# A minibinder against the ribosomal processing protease Prp

The target is the ribosomal processing cysteine protease Prp from Oscillospiraceae. Its binding site is a helical surface where leucine, methionine and alanine side chains lie among polar groups. No binding was measured for any design here; structures and outcomes alike are computed predictions.

Target sequence: MIKARFCRQNGQVVQFRCSGHAGYADRGQDIVCAAVTSAVQMTANALTECAHLPAVVTATEGEIAIEYTGGGKTAQILFDSLHLQLTLLMQDHPKHIQVTDTEV

Starting binder, 94 residues: SSEEIRRLAAELAEEIETGEGEESRERIYELLKRIAELIAERIKTESDPLKRKLFEYLLELIELFAELIRSNPDASQEVFQAALNAVQLVVFFQ

Structure prediction before any mutation:
Amino acid sequence: MIKARFCRQNGQVVQFRCSGHAGYADRGQDIVCAAVTSAVQMTANALTECAHLPAVVTATEGEIAIEYTGGGKTAQILFDSLHLQLTLLMQDHPKHIQVTDTEV
Amino acid sequence: SSEEIRRLAAELAEEIETGEGEESRERIYELLKRIAELIAERIKTESDPLKRKLFEYLLELIELFAELIRSNPDASQEVFQAALNAVQLVVFFQ
Repeated sequence: MIKARFCRQNGQVVQFRCSGHAGYADRGQDIVCAAVTSAVQMTANALTECAHLPAVVTATEGEIAIEYTGGGKTAQILFDSLHLQLTLLMQDHPKHIQVTDTEV
Repeated sequence: SSEEIRRLAAELAEEIETGEGEESRERIYELLKRIAELIAERIKTESDPLKRKLFEYLLELIELFAELIRSNPDASQEVFQAALNAVQLVVFFQ
């Protein structure tokens, strides 16, 4: 199961974490994993290469994180788009992805 | 129109992977503009308000990425990948 967590501070997303690989267990999980990878890559590249924001992107074995505390409309549009993509994915594949929101 | 978006997405992926130089950048720009037109039409027929909102976000981002690619001959590969990812997400959710 893929687990995606959005952490908010004062209503703004400041951290996104995604963990749990579908691996080779299920073809349905492979499709979900590909969509999540594409969504996260677009968000990271758009933040750092298109908008030139100093977001910190960290990739470790089994987890990717995007952190940005600078606020602003562009970053929040990108994070809200990511959240919507993963929420729609969870609606269609509830056994393969879980999206949670945390206020810190 | 969904099948045409999928076909053009495959052409875009191929061009990004194999193309080089200014002529390739022009073809990528034209593909993105054509895909954007088809997505705008697809939005008009989407009855799910969340999917419609997602397609509106992705359309806006695709148009932004296309203009960055056109106006910046030194655009990094990550810009091309972001554009391709946005198109692939439309294909996935439609």

The binder's helix 3 runs from target Leu84 and Leu88 to Cys50, while its helix 4 reaches from target Glu49 past Met42 to Ala35. Each mutant carries one edit to the running best, initially this starting binder.

## Phenylalanine in place of Tyr57

The mutant with phenylalanine in place of Tyr57 shows a predicted loss in affinity. The tyrosine, on helix 3, lies against target Ile77, Ser81 and Leu84. Without its hydroxyl the binder cannot be placed reliably, so a polar ring tip may matter here. Tyrosine stays.

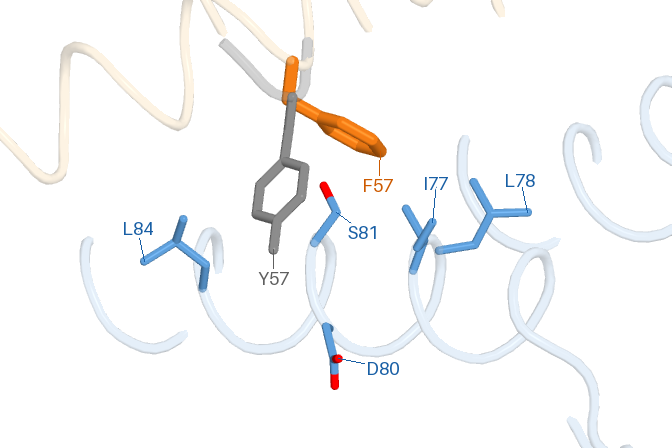
Phenylalanine (orange) in place of Tyr57 (gray), with target residues including Ile77, Ser81 and Leu84 in blue. These views use one predicted model apiece and draw its polar contacts as dashes; only those that persist from model to model count as bonds in the text.

## Glutamate in place of Lys51

Introducing glutamate in place of Lys51 sharply lowers predicted affinity. The lysine touches target Leu88, and the mutant has no dependable docking. Shortening the side chain or reversing its charge could be responsible. Lysine is retained.

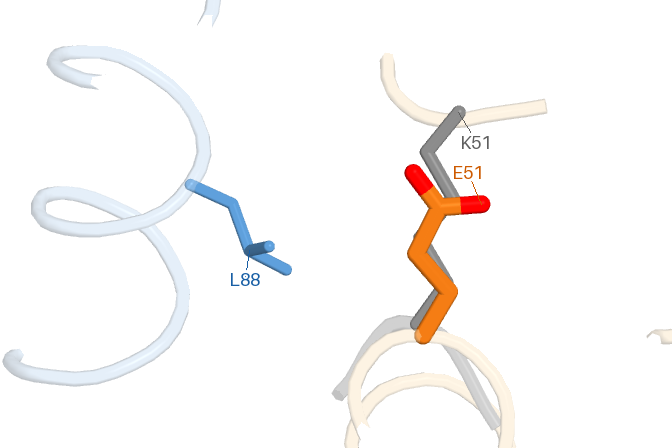
Glutamate in place of Lys51, overlaid on the earlier pose beside target Leu88.

## Glutamate in place of Ala86

If glutamate is introduced in place of Ala86, binding is expected to weaken greatly. The alanine, on helix 4, only grazes target Met42. No convincing complex forms, perhaps because a larger, charged group fits poorly beside that nonpolar side chain. The edit is dropped.

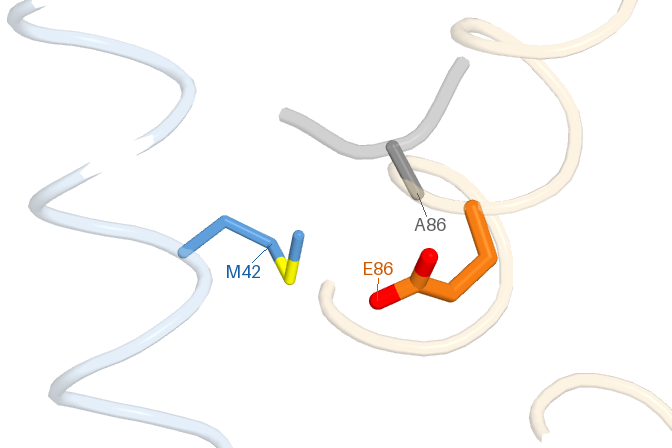
Glutamate in place of Ala86, with target Met42.

## Leucine in place of Phe65

Bearing leucine in place of Phe65, the binder is predicted to bind far less strongly. The ring covers target Ala46 and Cys50, a patch that the smaller leucine may fail to span, and the mutant's placement is uncertain. Phenylalanine stays.

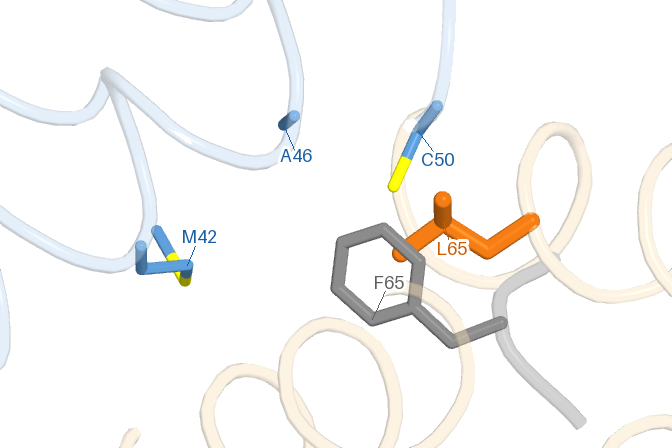
Leucine in place of Phe65, with target Met42, Ala46 and Cys50.

## Leucine in place of Glu60

Modelled binding with leucine in place of Glu60 is much weaker. The glutamate has no consistent partner on the target, yet the mutant loses its defined docking. The contacts do not explain this, and the edit is discarded.

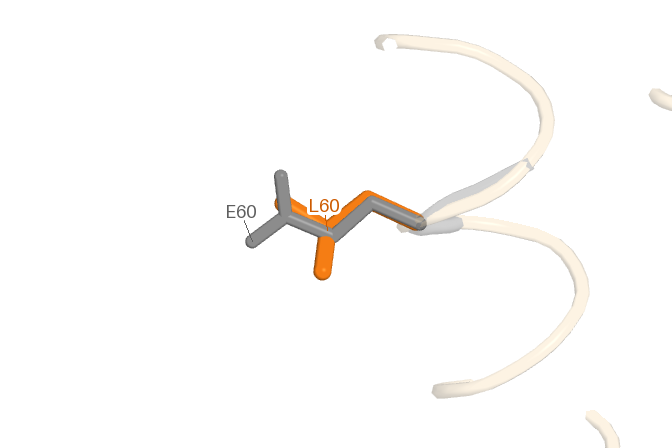
Leucine in place of Glu60, overlaid on the earlier pose.

## Serine in place of Phe93

The predicted affinity conferred by serine in place of Phe93 trails far behind that of the running best. The ring rests on target Gln85, Leu88 and Leu89. Small, polar serine probably leaves those leucines uncovered, and no reliable complex emerges. The ring is kept.

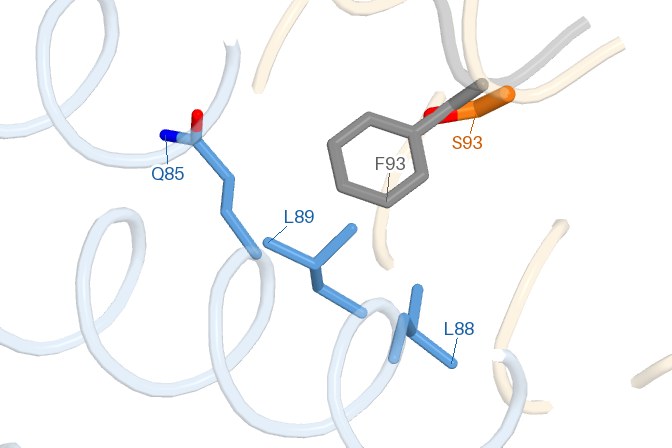
Serine in place of Phe93, with target Gln85, Leu88 and Leu89.

## Tyrosine in place of Lys53

The mutant with tyrosine in place of Lys53 shows a large computed loss in affinity. The flexible lysine lies against target Leu84, where a rigid ring may not fit, though the mutant's position is too uncertain to tell. Lysine remains.

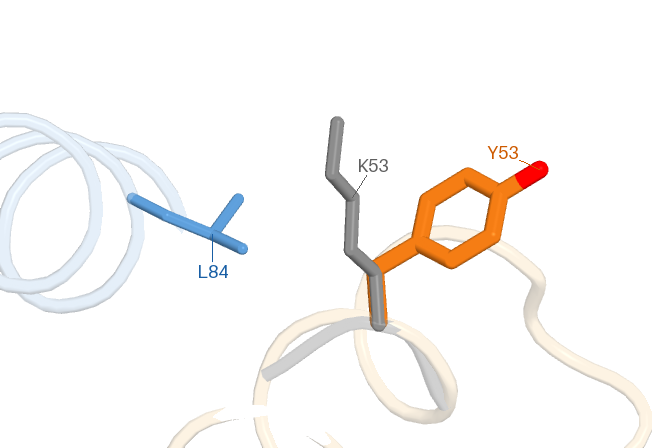
Tyrosine in place of Lys53, overlaid on the earlier pose beside target Leu84.

## Methionine in place of binder Leu89

Introducing methionine in place of the binder's Leu89 raises predicted affinity. The leucine meets target Ser38, Ala39, Met42 and Gln85. Methionine keeps all but Met42, and binder Val79 gains contact with target Glu49. An unbranched chain may let helix 4 settle more comfortably. This mutant becomes the running best.

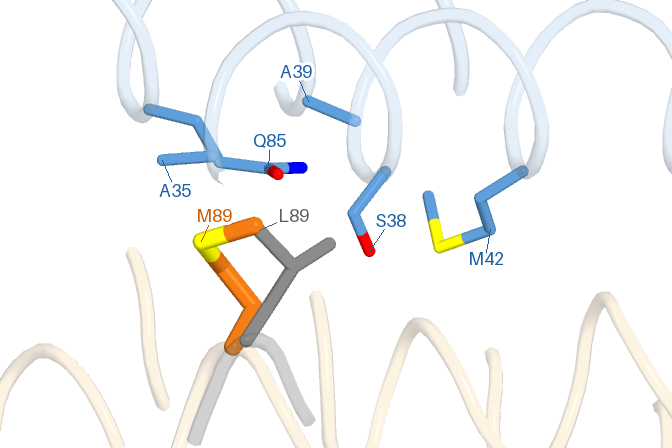
Methionine in place of binder Leu89, with target Ser38, Ala39, Met42 and Gln85.

## Phenylalanine in place of Leu68

If phenylalanine is introduced in place of Leu68, binding is predicted to weaken markedly. Both side chains touch target Cys50. Binder Phe65 also gains target Met42, and binder Glu78 escapes the like charge of target Glu49, so the contacts leave the loss unexplained. Leucine stays.

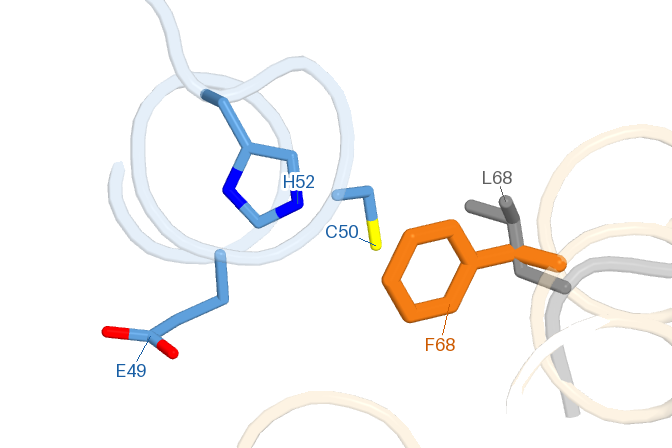
Phenylalanine in place of Leu68, with target Glu49, Cys50 and His52.

## Serine in place of Asp48

Bearing serine in place of Asp48, the binder has about the same predicted binding strength. Neither residue at this loop position steadily engages the target, which probably explains the tolerance. The edit is not carried forward.

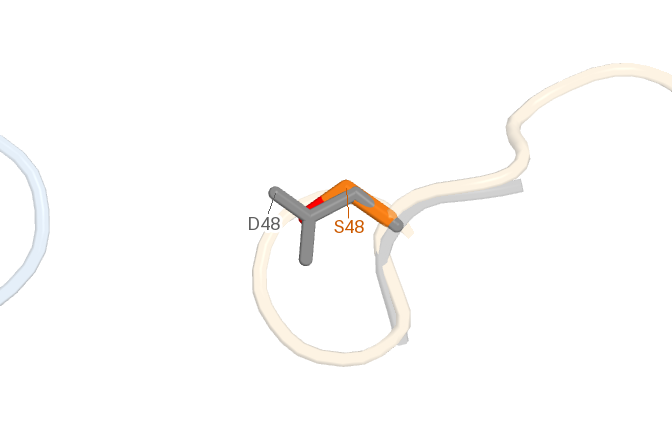
Serine in place of Asp48 on the binder.

## Tyrosine in place of Asn85

Computed binding with tyrosine in place of Asn85 is about the same. The asparagine touches target Met42 and hydrogen-bonds to target Gln41 and the Ser38 backbone. Tyrosine lies over target Ser38, Ala39 and Met42, bonding to target Gln85 and the Ala39 backbone.

Elsewhere, gains include a salt bridge from binder Glu60 to target Lys73, while binder Leu54, Phe65 and Leu68 lose target Leu88, Ala46 and Cys50, respectively. The changes appear to cancel, and asparagine stays.

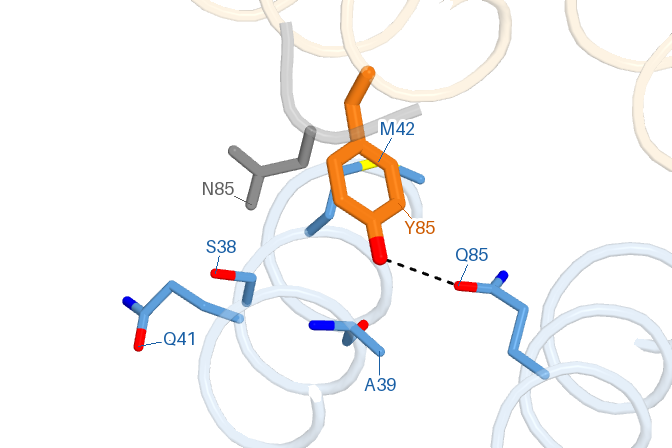
Tyrosine in place of Asn85, with target Ser38, Ala39, Gln41, Met42 and Gln85.

## Methionine in place of Leu54

The predicted affinity conferred by methionine in place of Leu54 exceeds that of the running best. Both residues contact target Leu84, Gln85 and Leu88. Along helix 3, binder Tyr57 gains target Ile77, and binder Leu61 and Phe65 reach target Met42, although binder Leu50 loses target Leu88. Methionine's flexibility may help seat the whole helix. The edit is carried forward.

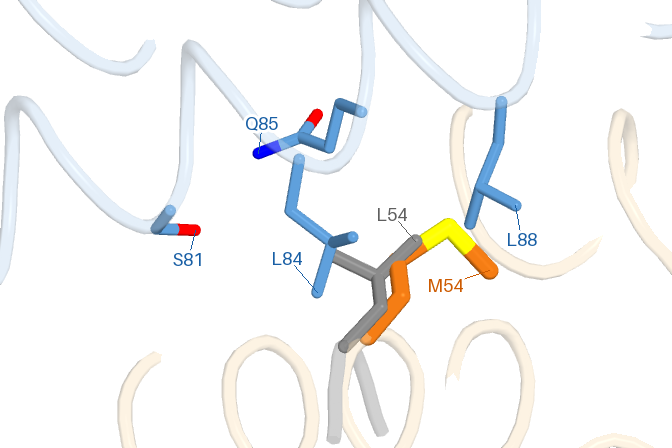
Methionine in place of Leu54, with target Leu84, Gln85 and Leu88.

## Glutamine in place of Asn85

The mutant with glutamine in place of Asn85 shows a steep predicted loss in affinity. In the running best, asparagine hydrogen-bonds to target Ser38 and Gln41 and touches Met42. Glutamine engages only Met42, including its backbone, while binder Phe65 loses target Met42 and binder Met89 loses target Ser38. Unlike tyrosine, it seems to give up the original bonds with little compensation. Asparagine is retained.

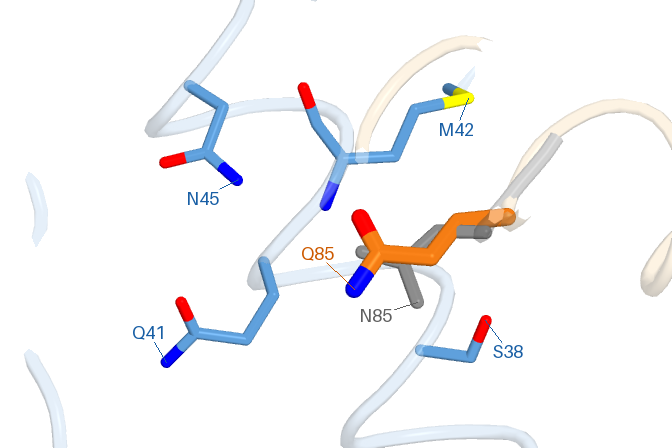
Glutamine in place of Asn85, with target Ser38, Gln41 and Met42.

## Aspartate in place of Ser76

Introducing aspartate in place of Ser76 greatly lowers modelled affinity. This loop serine brushes target Glu49, whereas aspartate finds no steady partner. Binder Glu78, Met89 and Phe93 lose target Asn45, Ser38 and Gln85, respectively, suggesting that repulsion from Glu49 shifts helix 4. Serine stays.

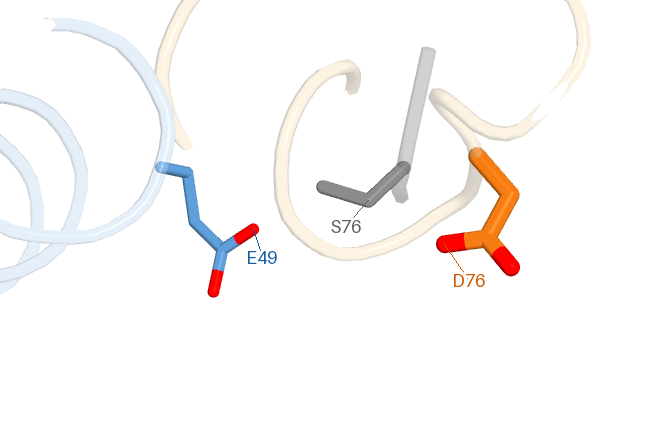
Aspartate in place of Ser76, with target Glu49.

## Phenylalanine in place of Leu58

If phenylalanine is introduced in place of Leu58, binding is expected to weaken severely. The leucine sits against target Met42, and the mutant has no trustworthy placement. A ring may overfill this space, and the edit is dropped.

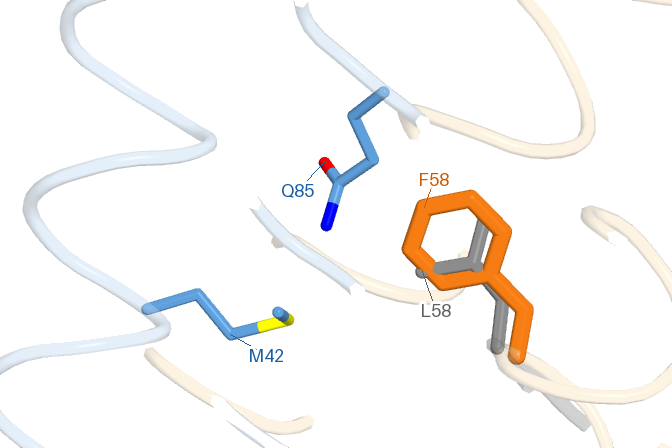
Phenylalanine in place of Leu58, with target Met42 and Gln85.

## Glycine in place of Glu78

Bearing glycine in place of Glu78, the binder is predicted to bind more strongly. The glutamate contacts target Asn45 and Glu49, bringing two negative charges together. Glycine hardly reaches either residue, so relief from repulsion plausibly outweighs the lost packing. This mutant becomes the running best.

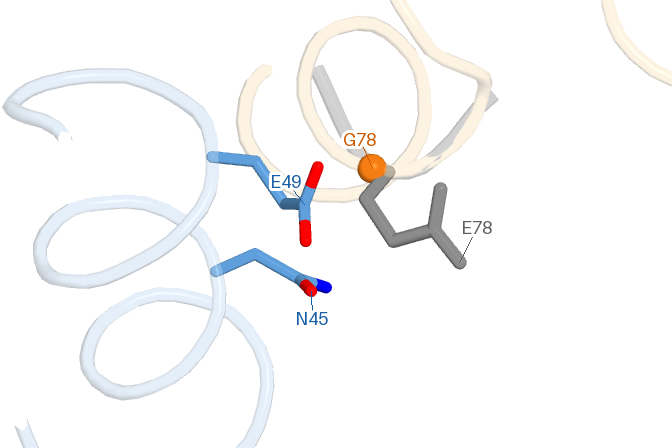
Glycine in place of Glu78, with target Asn45 and Glu49.

## Valine in place of Ala86

Predicted binding with valine in place of Ala86 is far weaker. The alanine now rests directly on target Met42, and the mutant cannot be docked with confidence. Since nonpolar valine and charged glutamate both fare badly, size is the likelier constraint. Alanine stays.

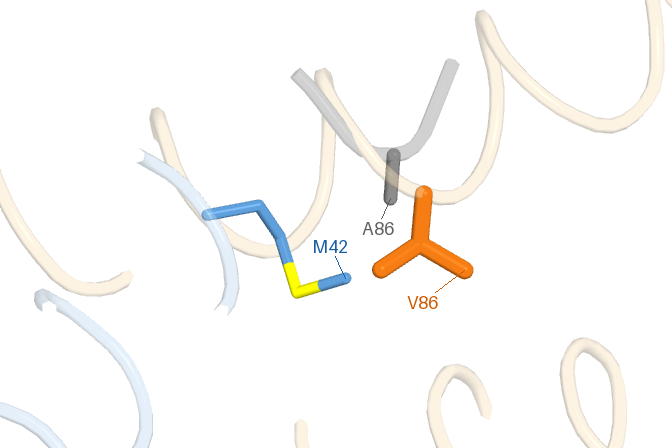
Valine in place of Ala86, with target Met42.

## Asparagine in place of Phe93

The computed affinity conferred by asparagine in place of Phe93 falls far below that of the running best. Without the ring against target Gln85, Leu88 and Leu89, the complex is again ill defined. As with serine, a smaller polar group seems unable to replace that hydrophobic cover. Phenylalanine remains.

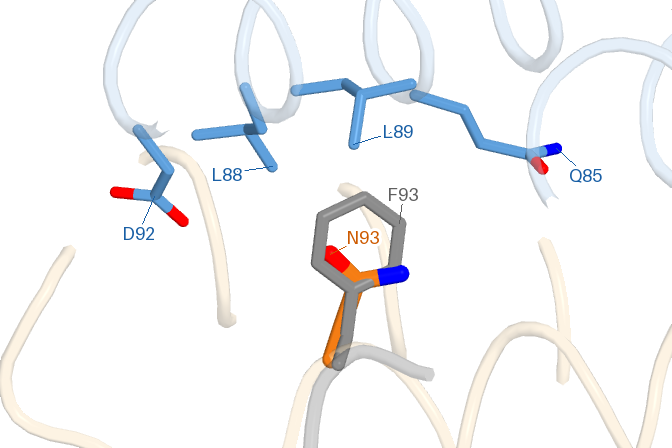
Asparagine in place of Phe93, with target Gln85, Leu88, Leu89 and Asp92.

## The resulting design

The best design overall combines methionine in place of Leu54, methionine in place of Leu89 and glycine in place of Glu78. It is predicted to bind far better than the starting binder, with a confidently modelled interface.

Final sequence: SSEEIRRLAAELAEEIETGEGEESRERIYELLKRIAELIAERIKTESDPLKRKMFEYLLELIELFAELIRSNPDASQGVFQAALNAVQMVVFFQ

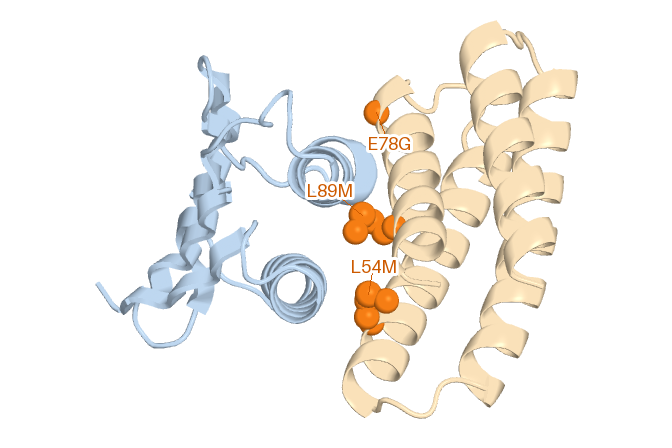
The final complex, with the target in pale blue, the binder in pale orange and the side chains that differ from the start as orange spheres.

## What this target wants from a binder

The predictions favor a closely fitted, largely hydrophobic face on helices 3 and 4. Flexible methionines suit binder position 54, against target Leu84, Gln85 and Leu88, and position 89, against target Ala35, Ser38 and Ala39. Aromatic residues are preferred at binder Tyr57, Phe65 and Phe93, leucines at 58 and 68, and a small alanine at 86 beside target Met42.

Among the binder's polar positions, they favor Asn85 hydrogen-bonded to target Ser38, with tyrosine about as good. Near target Glu49 they prefer small, uncharged residues: binder Gly78, and Ser76, which hydrogen-bonds to that glutamate in the final model.

They disfavor acidic side chains at binder positions 76 and 78, extra bulk at 58, 68 and 86, glutamine at 85 and small polar groups at 93. Binder Lys51, Lys53 and Glu60 also appear worth keeping, since even a residue with little target contact can be costly to replace.